A binder for the [ribosomal protein bS18]-alanine N-acetyltransferase of Phascolarctobacterium faces a mixed chemical problem. The site combines strands bearing aromatic, aliphatic and polar side chains, a largely polar helix, and loops rich in carboxylates and aromatic rings. The binder must cover the nonpolar surface without stranding charges or hydrogen-bonding groups away from water. All structures and outcomes here are computed by a structure prediction model, with no measurements of binding.

Target sequence: MTEADIPALVAIEAQSFYDAWNENMLRNEIANELTTYLVMECAGKLVGYAGFWLVAGEAQITRVAVADEERGQGYGTRLTAALVNKAWELGATAITLEVREGNIAAQKVYLTCGFASEGIRPNYYEDNHENAVIMWLYKEGAGHE

Starting sequence of the 63-residue minibinder: RRLKSLRLEQVAARTLLVHAVADDGEIITTEFGVYISPHSSERFYPMFEDFFRRVFARLLAAQ

In silico complex, binder last:
Amino acid sequence: MTEADIPALVAIEAQSFYDAWNENMLRNEIANELTTYLVMECAGKLVGYAGFWLVAGEAQITRVAVADEERGQGYGTRLTAALVNKAWELGATAITLEVREGNIAAQKVYLTCGFASEGIRPNYYEDNHENAVIMWLYKEGAGHE
Amino acid sequence: RRLKSLRLEQVAARTLLVHAVADDGEIITTEFGVYISPHSSERFYPMFEDFFRRVFARLLAAQ
């Protein structure tokens, strides 16, 4: 993810989130120490992006977004799988995310990628006080008992 | 050791202090080169607080 991506990312943010990141926030995420962000392009067009913060082997996903006009093409699953592989490559042993309880499509994407629901954050989303489902994915073999 | 409390403090544009208090009274302050905007989304600040709380709780338990 680079400075050249920002205009397209701002557009995706505005259509995807009530608490959309603006240009300066995206620029800060590019420059932040702990971050990794991937962009997905199709035919030279930015179709989505995703990223995480990684500290001491734990990755916290901050965003997974696909442009509205590109939904239903499997890009969410492909982008999430690529992000998970990148997290493993960088030394993560566990990955976590929050997702709207009512966002069944995104939850199915994460289940397909191996995430499991492990809890609820009540009233997590400020716009409608929707709960978040907390999902975790652990690196295979990392937690051998 | 167990984590008693944790606080984030943004002291400069790219300097975040994480203040962790252990149950033996030791205060551990770690610096990260990051910016968390407290005004971009009210949910992201609590998310990063919980993230650092989990990380530091795990690190203290391993001592």

The binder presents a helix, the loop preceding it, a strand residue, Phe32, and Arg14 from another loop. Every substitution is in the binder, and each trial modifies the running best, initially the starting design.

## Trial 1: positions 51 and 58

Phe51Tyr with Arg58Tyr ranks far worse than the start. On the binder helix, Phe51 lies against target Trp53, Val55, Glu58 and Gln60, while Arg58 forms a salt bridge with target Glu58. The variant has no reliable predicted placement. Burying a hydroxyl and losing a charge pair are both plausible costs.

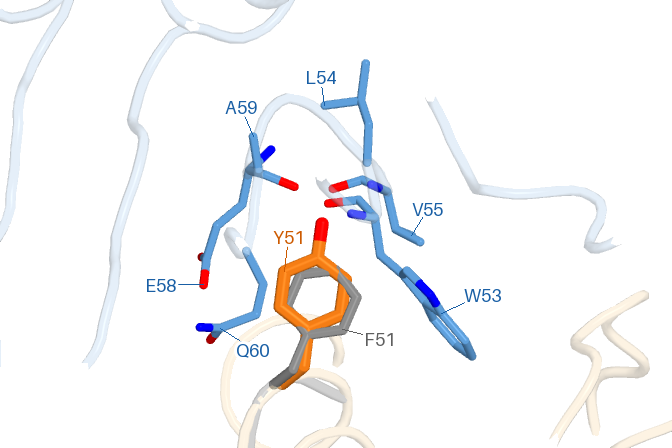
Phe51Tyr laid onto the earlier pose near target Trp53, Val55 and Gln60, with the old side chain gray, the new one orange and target residues blue. These views use one predicted model apiece and draw its polar contacts as dashes; only those that persist from model to model count as bonds in the text.

## Trial 2: positions 35 and 48

With Tyr35Ala and Phe48Met, predicted affinity increases, and this becomes the running best. In the binder loop, Ala35 gives up tyrosine's packing against target Asn28 but keeps the backbone hydrogen bond to target Asn32. On the binder helix, Met48 retains phenylalanine's contact with target Trp53 but not Thr62, and Met47 loses target Glu98. These losses do not explain the gain.

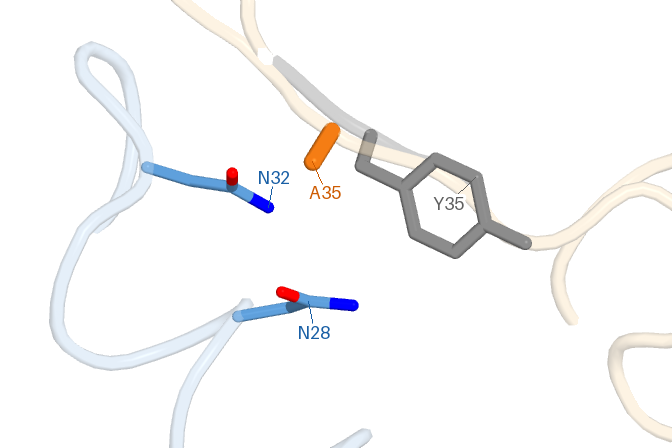
Tyr35Ala beside target Asn28 and Asn32.

## Trial 3: positions 50 and 51

Asp50Ala with Phe51Tyr is strongly disfavored by the calculation, which finds no dependable complex. Alanine cannot keep the salt bridge from binder Asp50 to target Arg121, and tyrosine again brings a hydroxyl toward the target's strands. Phe51Tyr is now common to two large losses, which casts suspicion on it without isolating it.

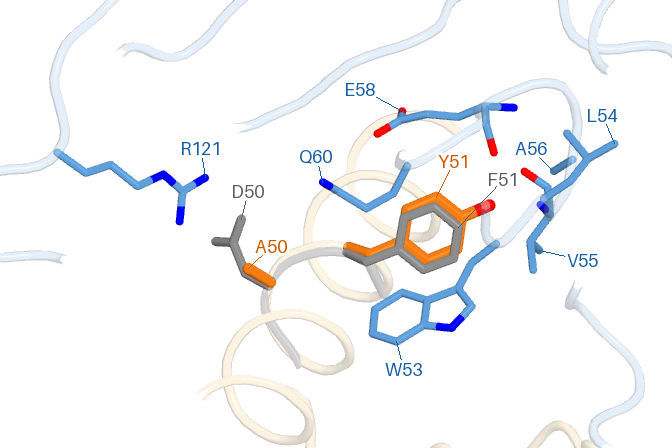
Phe51Tyr and Asp50Ala laid onto the earlier pose near target Trp53, Gln60 and Arg121.

## Trial 4: positions 44 and 52

Phe44His with Phe52Trp is far inferior by the score. On the binder helix, Phe44 touches target Trp21 and Phe52 touches target Leu34. The new rings cannot be placed with confidence. Histidine may be a poor partner for the indole, or tryptophan too bulky beside the leucine.

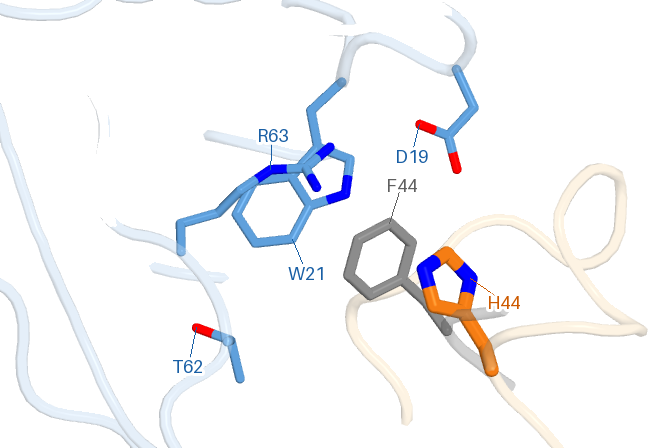
Phe44His near target Asp19, Trp21, Thr62 and Arg63.

## Trial 5: positions 42 and 47

Glu42Arg and Met47Ala sharply decrease predicted affinity, leaving the binder's placement uncertain. Binder Glu42 sits near target Glu126, so reversing its charge should, in principle, relieve repulsion. The likelier cost lies further along the helix, where Met47 covers target Trp53, Gln60 and Thr62, a surface that alanine's methyl group could hardly span.

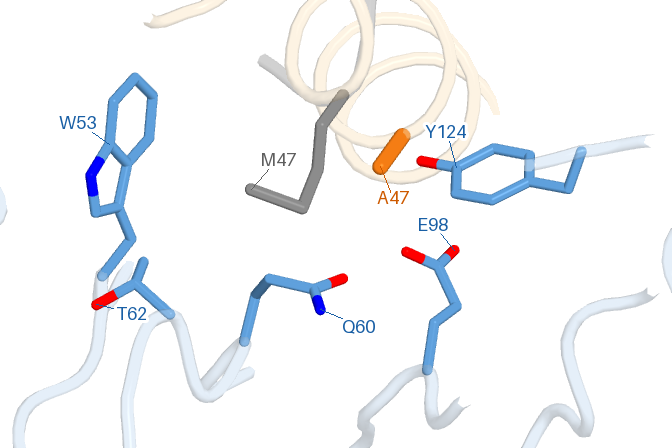
Met47Ala near target Trp53, Gln60 and Thr62.

## Trial 6: positions 14 and 32

Arg14Lys with Phe32Leu ranks worse. Binder Arg14 hydrogen-bonds to target Asn28 and Asn32, whereas lysine only grazes target Ala31 and Asn32. Binder Phe32 covers target Leu34 and Val55, whereas leucine just brushes Leu34. Binder Gly33 also loses its hydrogen bonds to target Glu33, and binder Phe51 its contact with target Leu54, suggesting that the loosening spreads beyond the substituted residues.

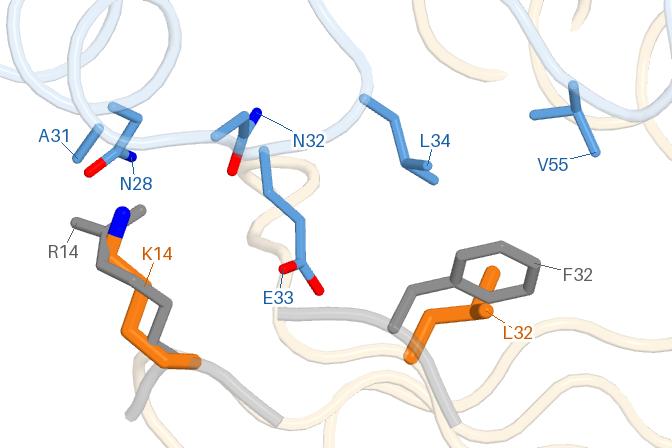
Arg14Lys and Phe32Leu with target Asn28, Asn32, Leu34 and Val55.

## Trial 7: positions 33 and 47

Gly33Thr with Met47Asn is heavily disfavored, and no convincing complex emerges. In the binder loop, Gly33 hydrogen-bonds through its backbone to target Glu33, and a branched residue may distort that geometry. Asparagine at binder position 47 is shorter and more polar than methionine, probably a poor exchange against target Trp53.

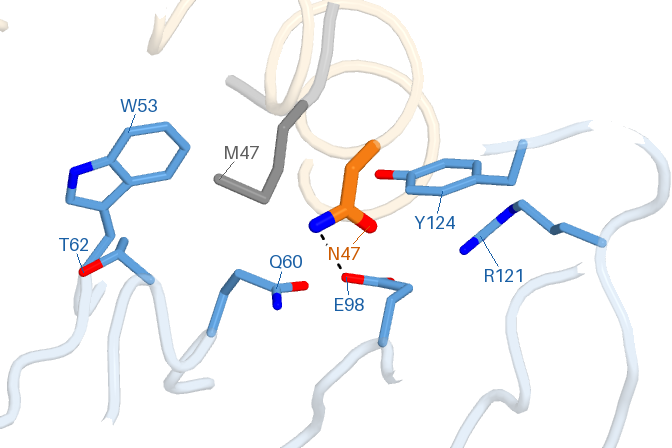
Met47Asn facing target Trp53, Gln60 and Thr62.

## Trial 8: positions 34 and 43

With Val34Asn and Arg43Val, predicted affinity decreases greatly. Binder Val34 rests on target Asn32 and Leu34. Binder Arg43, early in the helix, pairs with target Asp19 and lies against target Tyr124 and Tyr125. The new contacts are unresolved, but the pair puts an amide beside a leucine and removes a carboxylate's partner, and either could hurt.

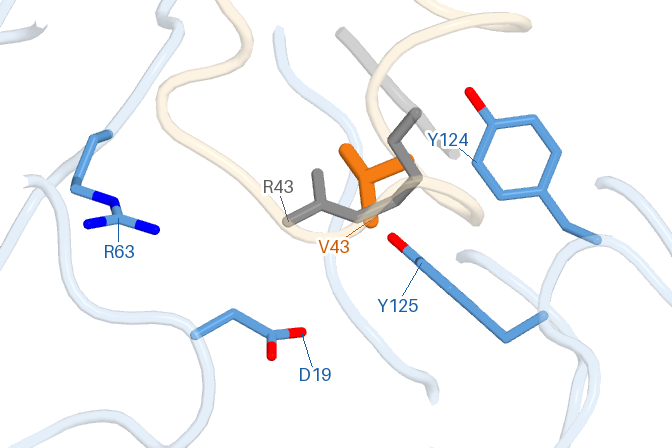
Arg43Val among target Asp19, Arg63, Tyr124 and Tyr125.

## Trial 9: positions 44 and 54

Phe44Gly with Arg54Lys is inferior by the score. Glycine gives up the contact with target Trp21, and neighboring binder Arg43 leaves target Tyr124 and Tyr125. On the binder helix, Lys54 still touches target Trp136 but lacks arginine's salt bridge to target Glu58 and hydrogen bond to Gln60. Positive charge alone apparently does not reproduce the bonding of a guanidinium group.

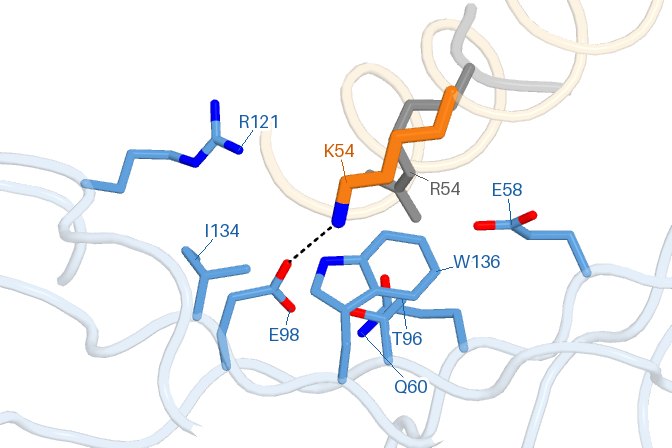
Arg54Lys near target Glu58, Gln60, Arg121 and Trp136.

## Trial 10: positions 44 and 54

Phe44Ala with Arg54His ranks far worse, with no trustworthy placement. Alanine offers no ring to target Trp21, and histidine, short and mostly neutral, is ill suited to pairing with target Glu58. Since the glycine variant also lacked the ring and suffered less, histidine may account for the steeper loss.

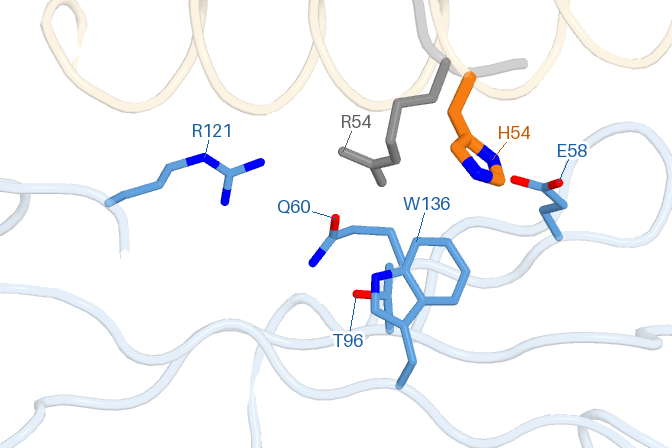
Arg54His near target Glu58, Gln60 and Trp136.

## Trial 11: positions 35 and 58

Ala35Leu with Arg58Leu is strongly disfavored, and the complex is poorly defined. Binder Ala35 bonds to target Asn32 through its backbone, and the start held a tyrosine here, so size alone is a weak explanation. Leucine's branching may matter, as may losing the salt bridge from binder Arg58 to target Glu58.

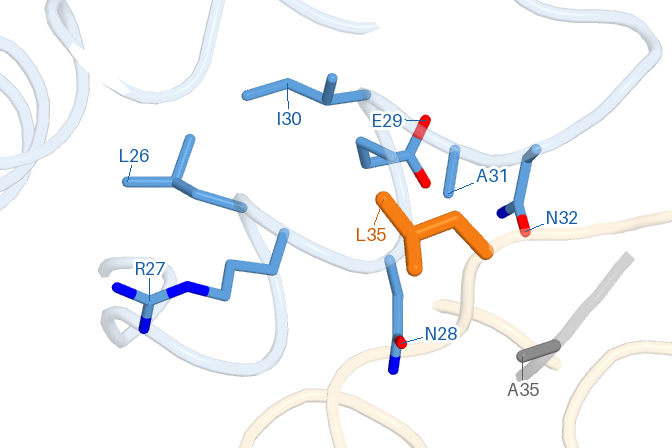
Ala35Leu laid onto the earlier pose beside target Asn28, Ala31 and Asn32.

## Trial 12: positions 32 and 47

Phe32Asn and Met47Ser bring a large decrease in predicted affinity, without a reliable bound model. Both replace nonpolar side chains with smaller polar ones. This presumably uncovers target Leu34 and Val55 beneath binder Phe32, and target Trp53 beneath binder Met47. Every Met47 replacement so far accompanies a large loss, though always alongside another substitution.

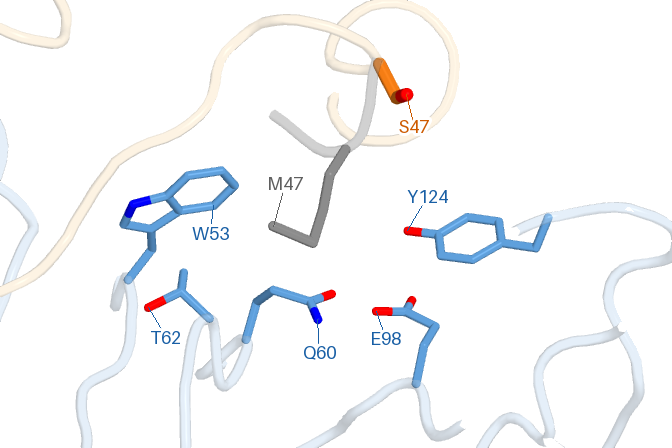
Met47Ser laid onto the earlier pose near target Trp53, Gln60 and Thr62.

## Trial 13: positions 42 and 51

Glu42Tyr with Phe51Met is far inferior by the score, and its contacts cannot be assigned. Tyrosine removes a like charge near target Glu126 but adds bulk. Methionine stays nonpolar, yet may lack the flat, rigid shape with which binder Phe51 fits against target Trp53, Leu54 and Val55.

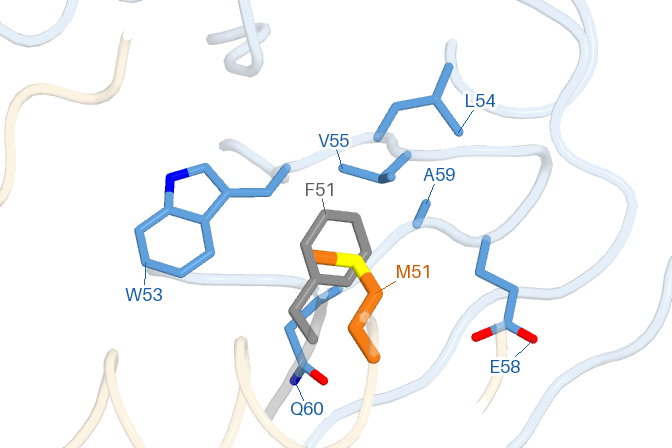
Phe51Met among target Trp53, Leu54, Val55 and Gln60.

## Trial 14: positions 14 and 33

Arg14Leu with Gly33His ranks far worse and yields no settled arrangement. Leucine cannot supply arginine's hydrogen bonds to target Asn28 and Asn32. Histidine adds a side chain where the binder backbone closely approaches target Glu33, so, like threonine earlier, it may crowd or reshape the loop.

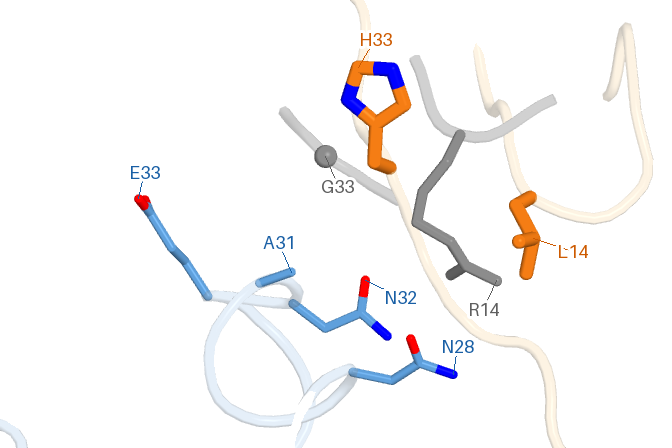
Gly33His and Arg14Leu with target Asn28, Ala31, Asn32 and Glu33.

## Trial 15: positions 35 and 44

Ala35Ser with Phe44Tyr is favored by the calculation and replaces the trial 2 design as the running best. Binder Tyr44 keeps the contact with target Trp21, adds packing against target Glu29 and Trp53, and hydrogen-bonds to Glu29 and Asn32. The hydroxyl finds polar partners, a plausible source of the gain. However, binder Ser35 adds a backbone hydrogen bond to target Asn28, so credit cannot be assigned.

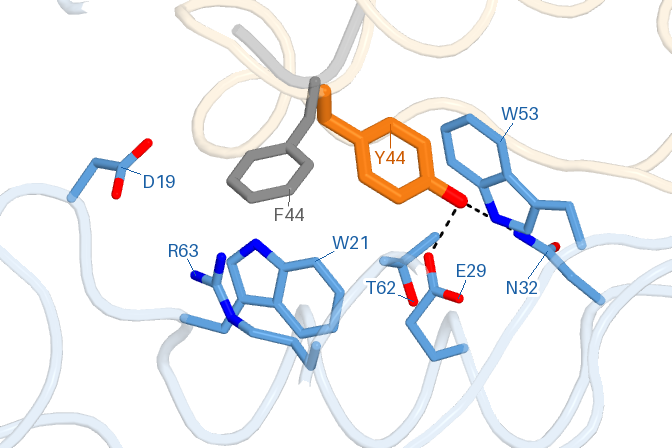
Phe44Tyr among target Trp21, Glu29, Asn32 and Trp53.

## Trial 16: position 46

Pro46Arg increases predicted affinity and is carried forward. The proline, in the binder helix, has no persistent target contact, whereas arginine forms a salt bridge with target Glu126 and hydrogen-bonds to the backbone of target Tyr124. Binder Ser41 and Arg43 gain contacts with target Asp19 and Glu126, respectively, although binder Tyr44 loses its bond to target Asn32. The gain belongs to this lone substitution, probably through charge pairing and perhaps a more regular helix.

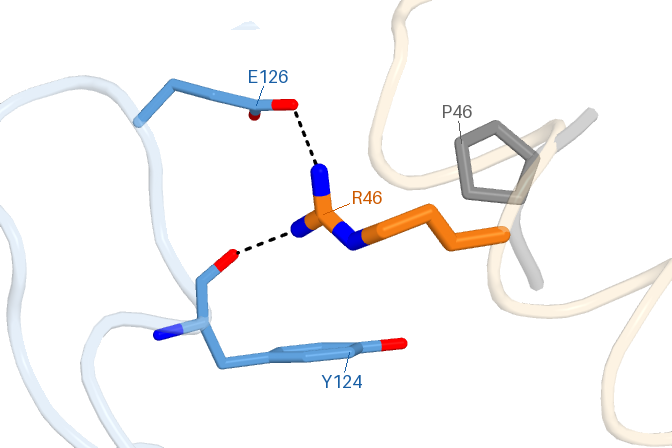
Pro46Arg beside target Tyr124 and Glu126.

## Trial 17: positions 37 and 52

Ser37Gln with Phe52Asp is heavily disfavored, and the binder has no assured position. In the binder loop, Ser37 only skims target Met25 and Asn28, so it has little contact to lose, though glutamine could crowd them. The likelier penalty is replacing the binder's Phe52 ring with a carboxylate against nonpolar target Leu34.

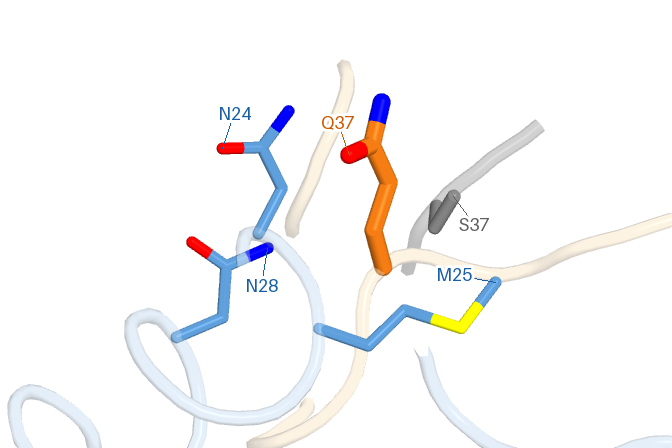
Ser37Gln near target Asn24, Met25 and Asn28.

## Trial 18: positions 51 and 59

Phe51Trp with Leu59Ile ranks far worse. Binder Trp51 keeps phenylalanine's partners, reaches target Leu34 and hydrogen-bonds to the backbone of target Glu58. Late in the binder helix, Ile59 touches target Ala56 as leucine does. These contacts do not account for the loss. Strain from the larger ring or from isoleucine's branching in a helix is possible, and added contacts clearly need not improve a prediction.

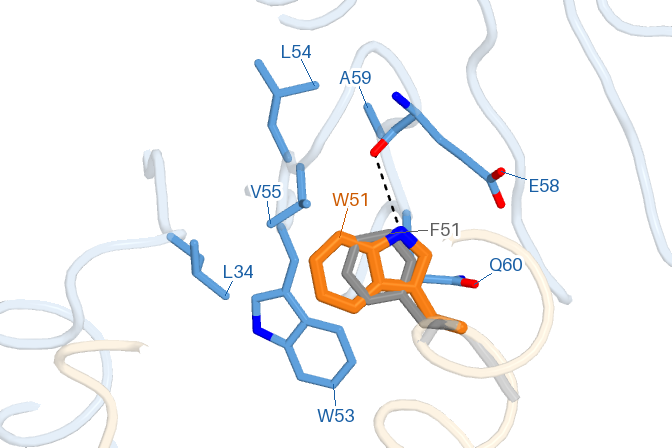
Phe51Trp among target Leu34, Trp53, Val55 and Glu58.

## Trial 19: positions 35 and 40

Ser35Ala with Ser40Gln is superior by the score and becomes the running best. In the binder loop, Ala35 keeps the backbone bond to target Asn32 and now rests against target Asn28. Binder Gln40 lies along target Met25, which serine scarcely reached, and binder Ser37 also settles against it. Closer loop packing may outweigh the lost hydrogen bond from binder Arg14 to target Asn28, though neither substitution is isolated.

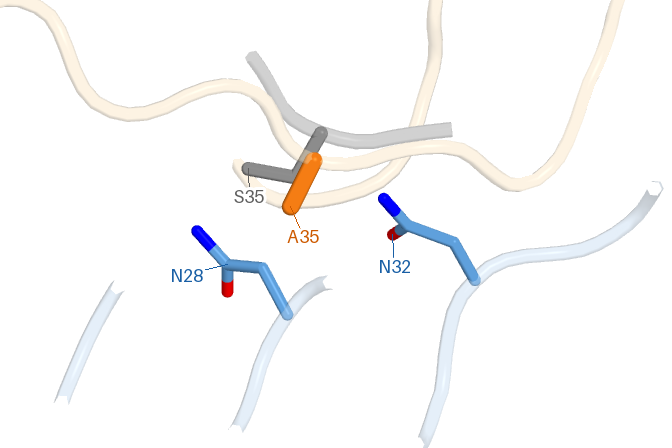
Ser35Ala beside target Asn28 and Asn32.

## The overall best design

The trial 19 design is the overall best and ranks far better than the start, with a confidently predicted interface. It carries Tyr35Ala, Ser40Gln, Phe44Tyr, Pro46Arg and Phe48Met.

Final sequence: RRLKSLRLEQVAARTLLVHAVADDGEIITTEFGVAISPHQSERYYRMMEDFFRRVFARLLAAQ

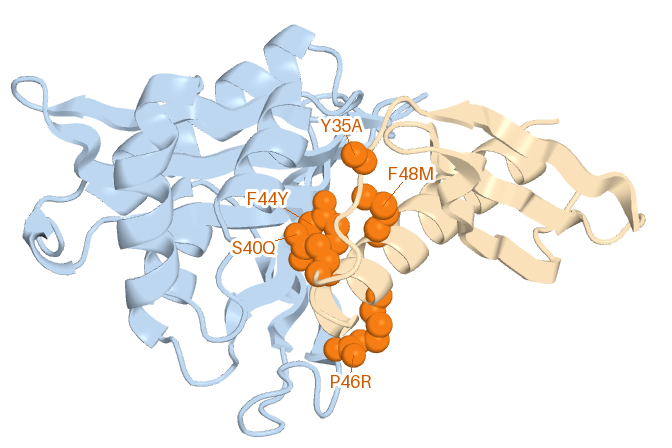
The final complex, with the target pale blue, the binder pale orange and side chains that differ from the start as orange spheres.

The predictions favor a nonpolar helix face over target Trp53, Val55 and Leu34, built from binder Met47, Met48, Phe51 and Phe52 and extended by Phe32 and Val34. Around it, they favor polar groups with matching partners: binder Arg43 with target Asp19, binder Arg46 with target Glu126, binder Asp50 with target Arg121, and binder Arg54 and Arg58 with target Glu58. Binder Tyr44 serves both roles, offering a ring to target Trp21 and a hydroxyl to target Glu29. In the binder loops, the favored set is Gly33 and Ala35 for backbone hydrogen bonds, Arg14 for target Asn32 and Gln40 for target Met25.

Because most substitutions come in pairs, the cautions are inferences. The calculation disfavors binders that replace Phe51 even with a close relative, shorten Met47, add a side chain at Gly33, put small polar or charged groups on the nonpolar patch, or exchange the interface arginines for residues with less reach.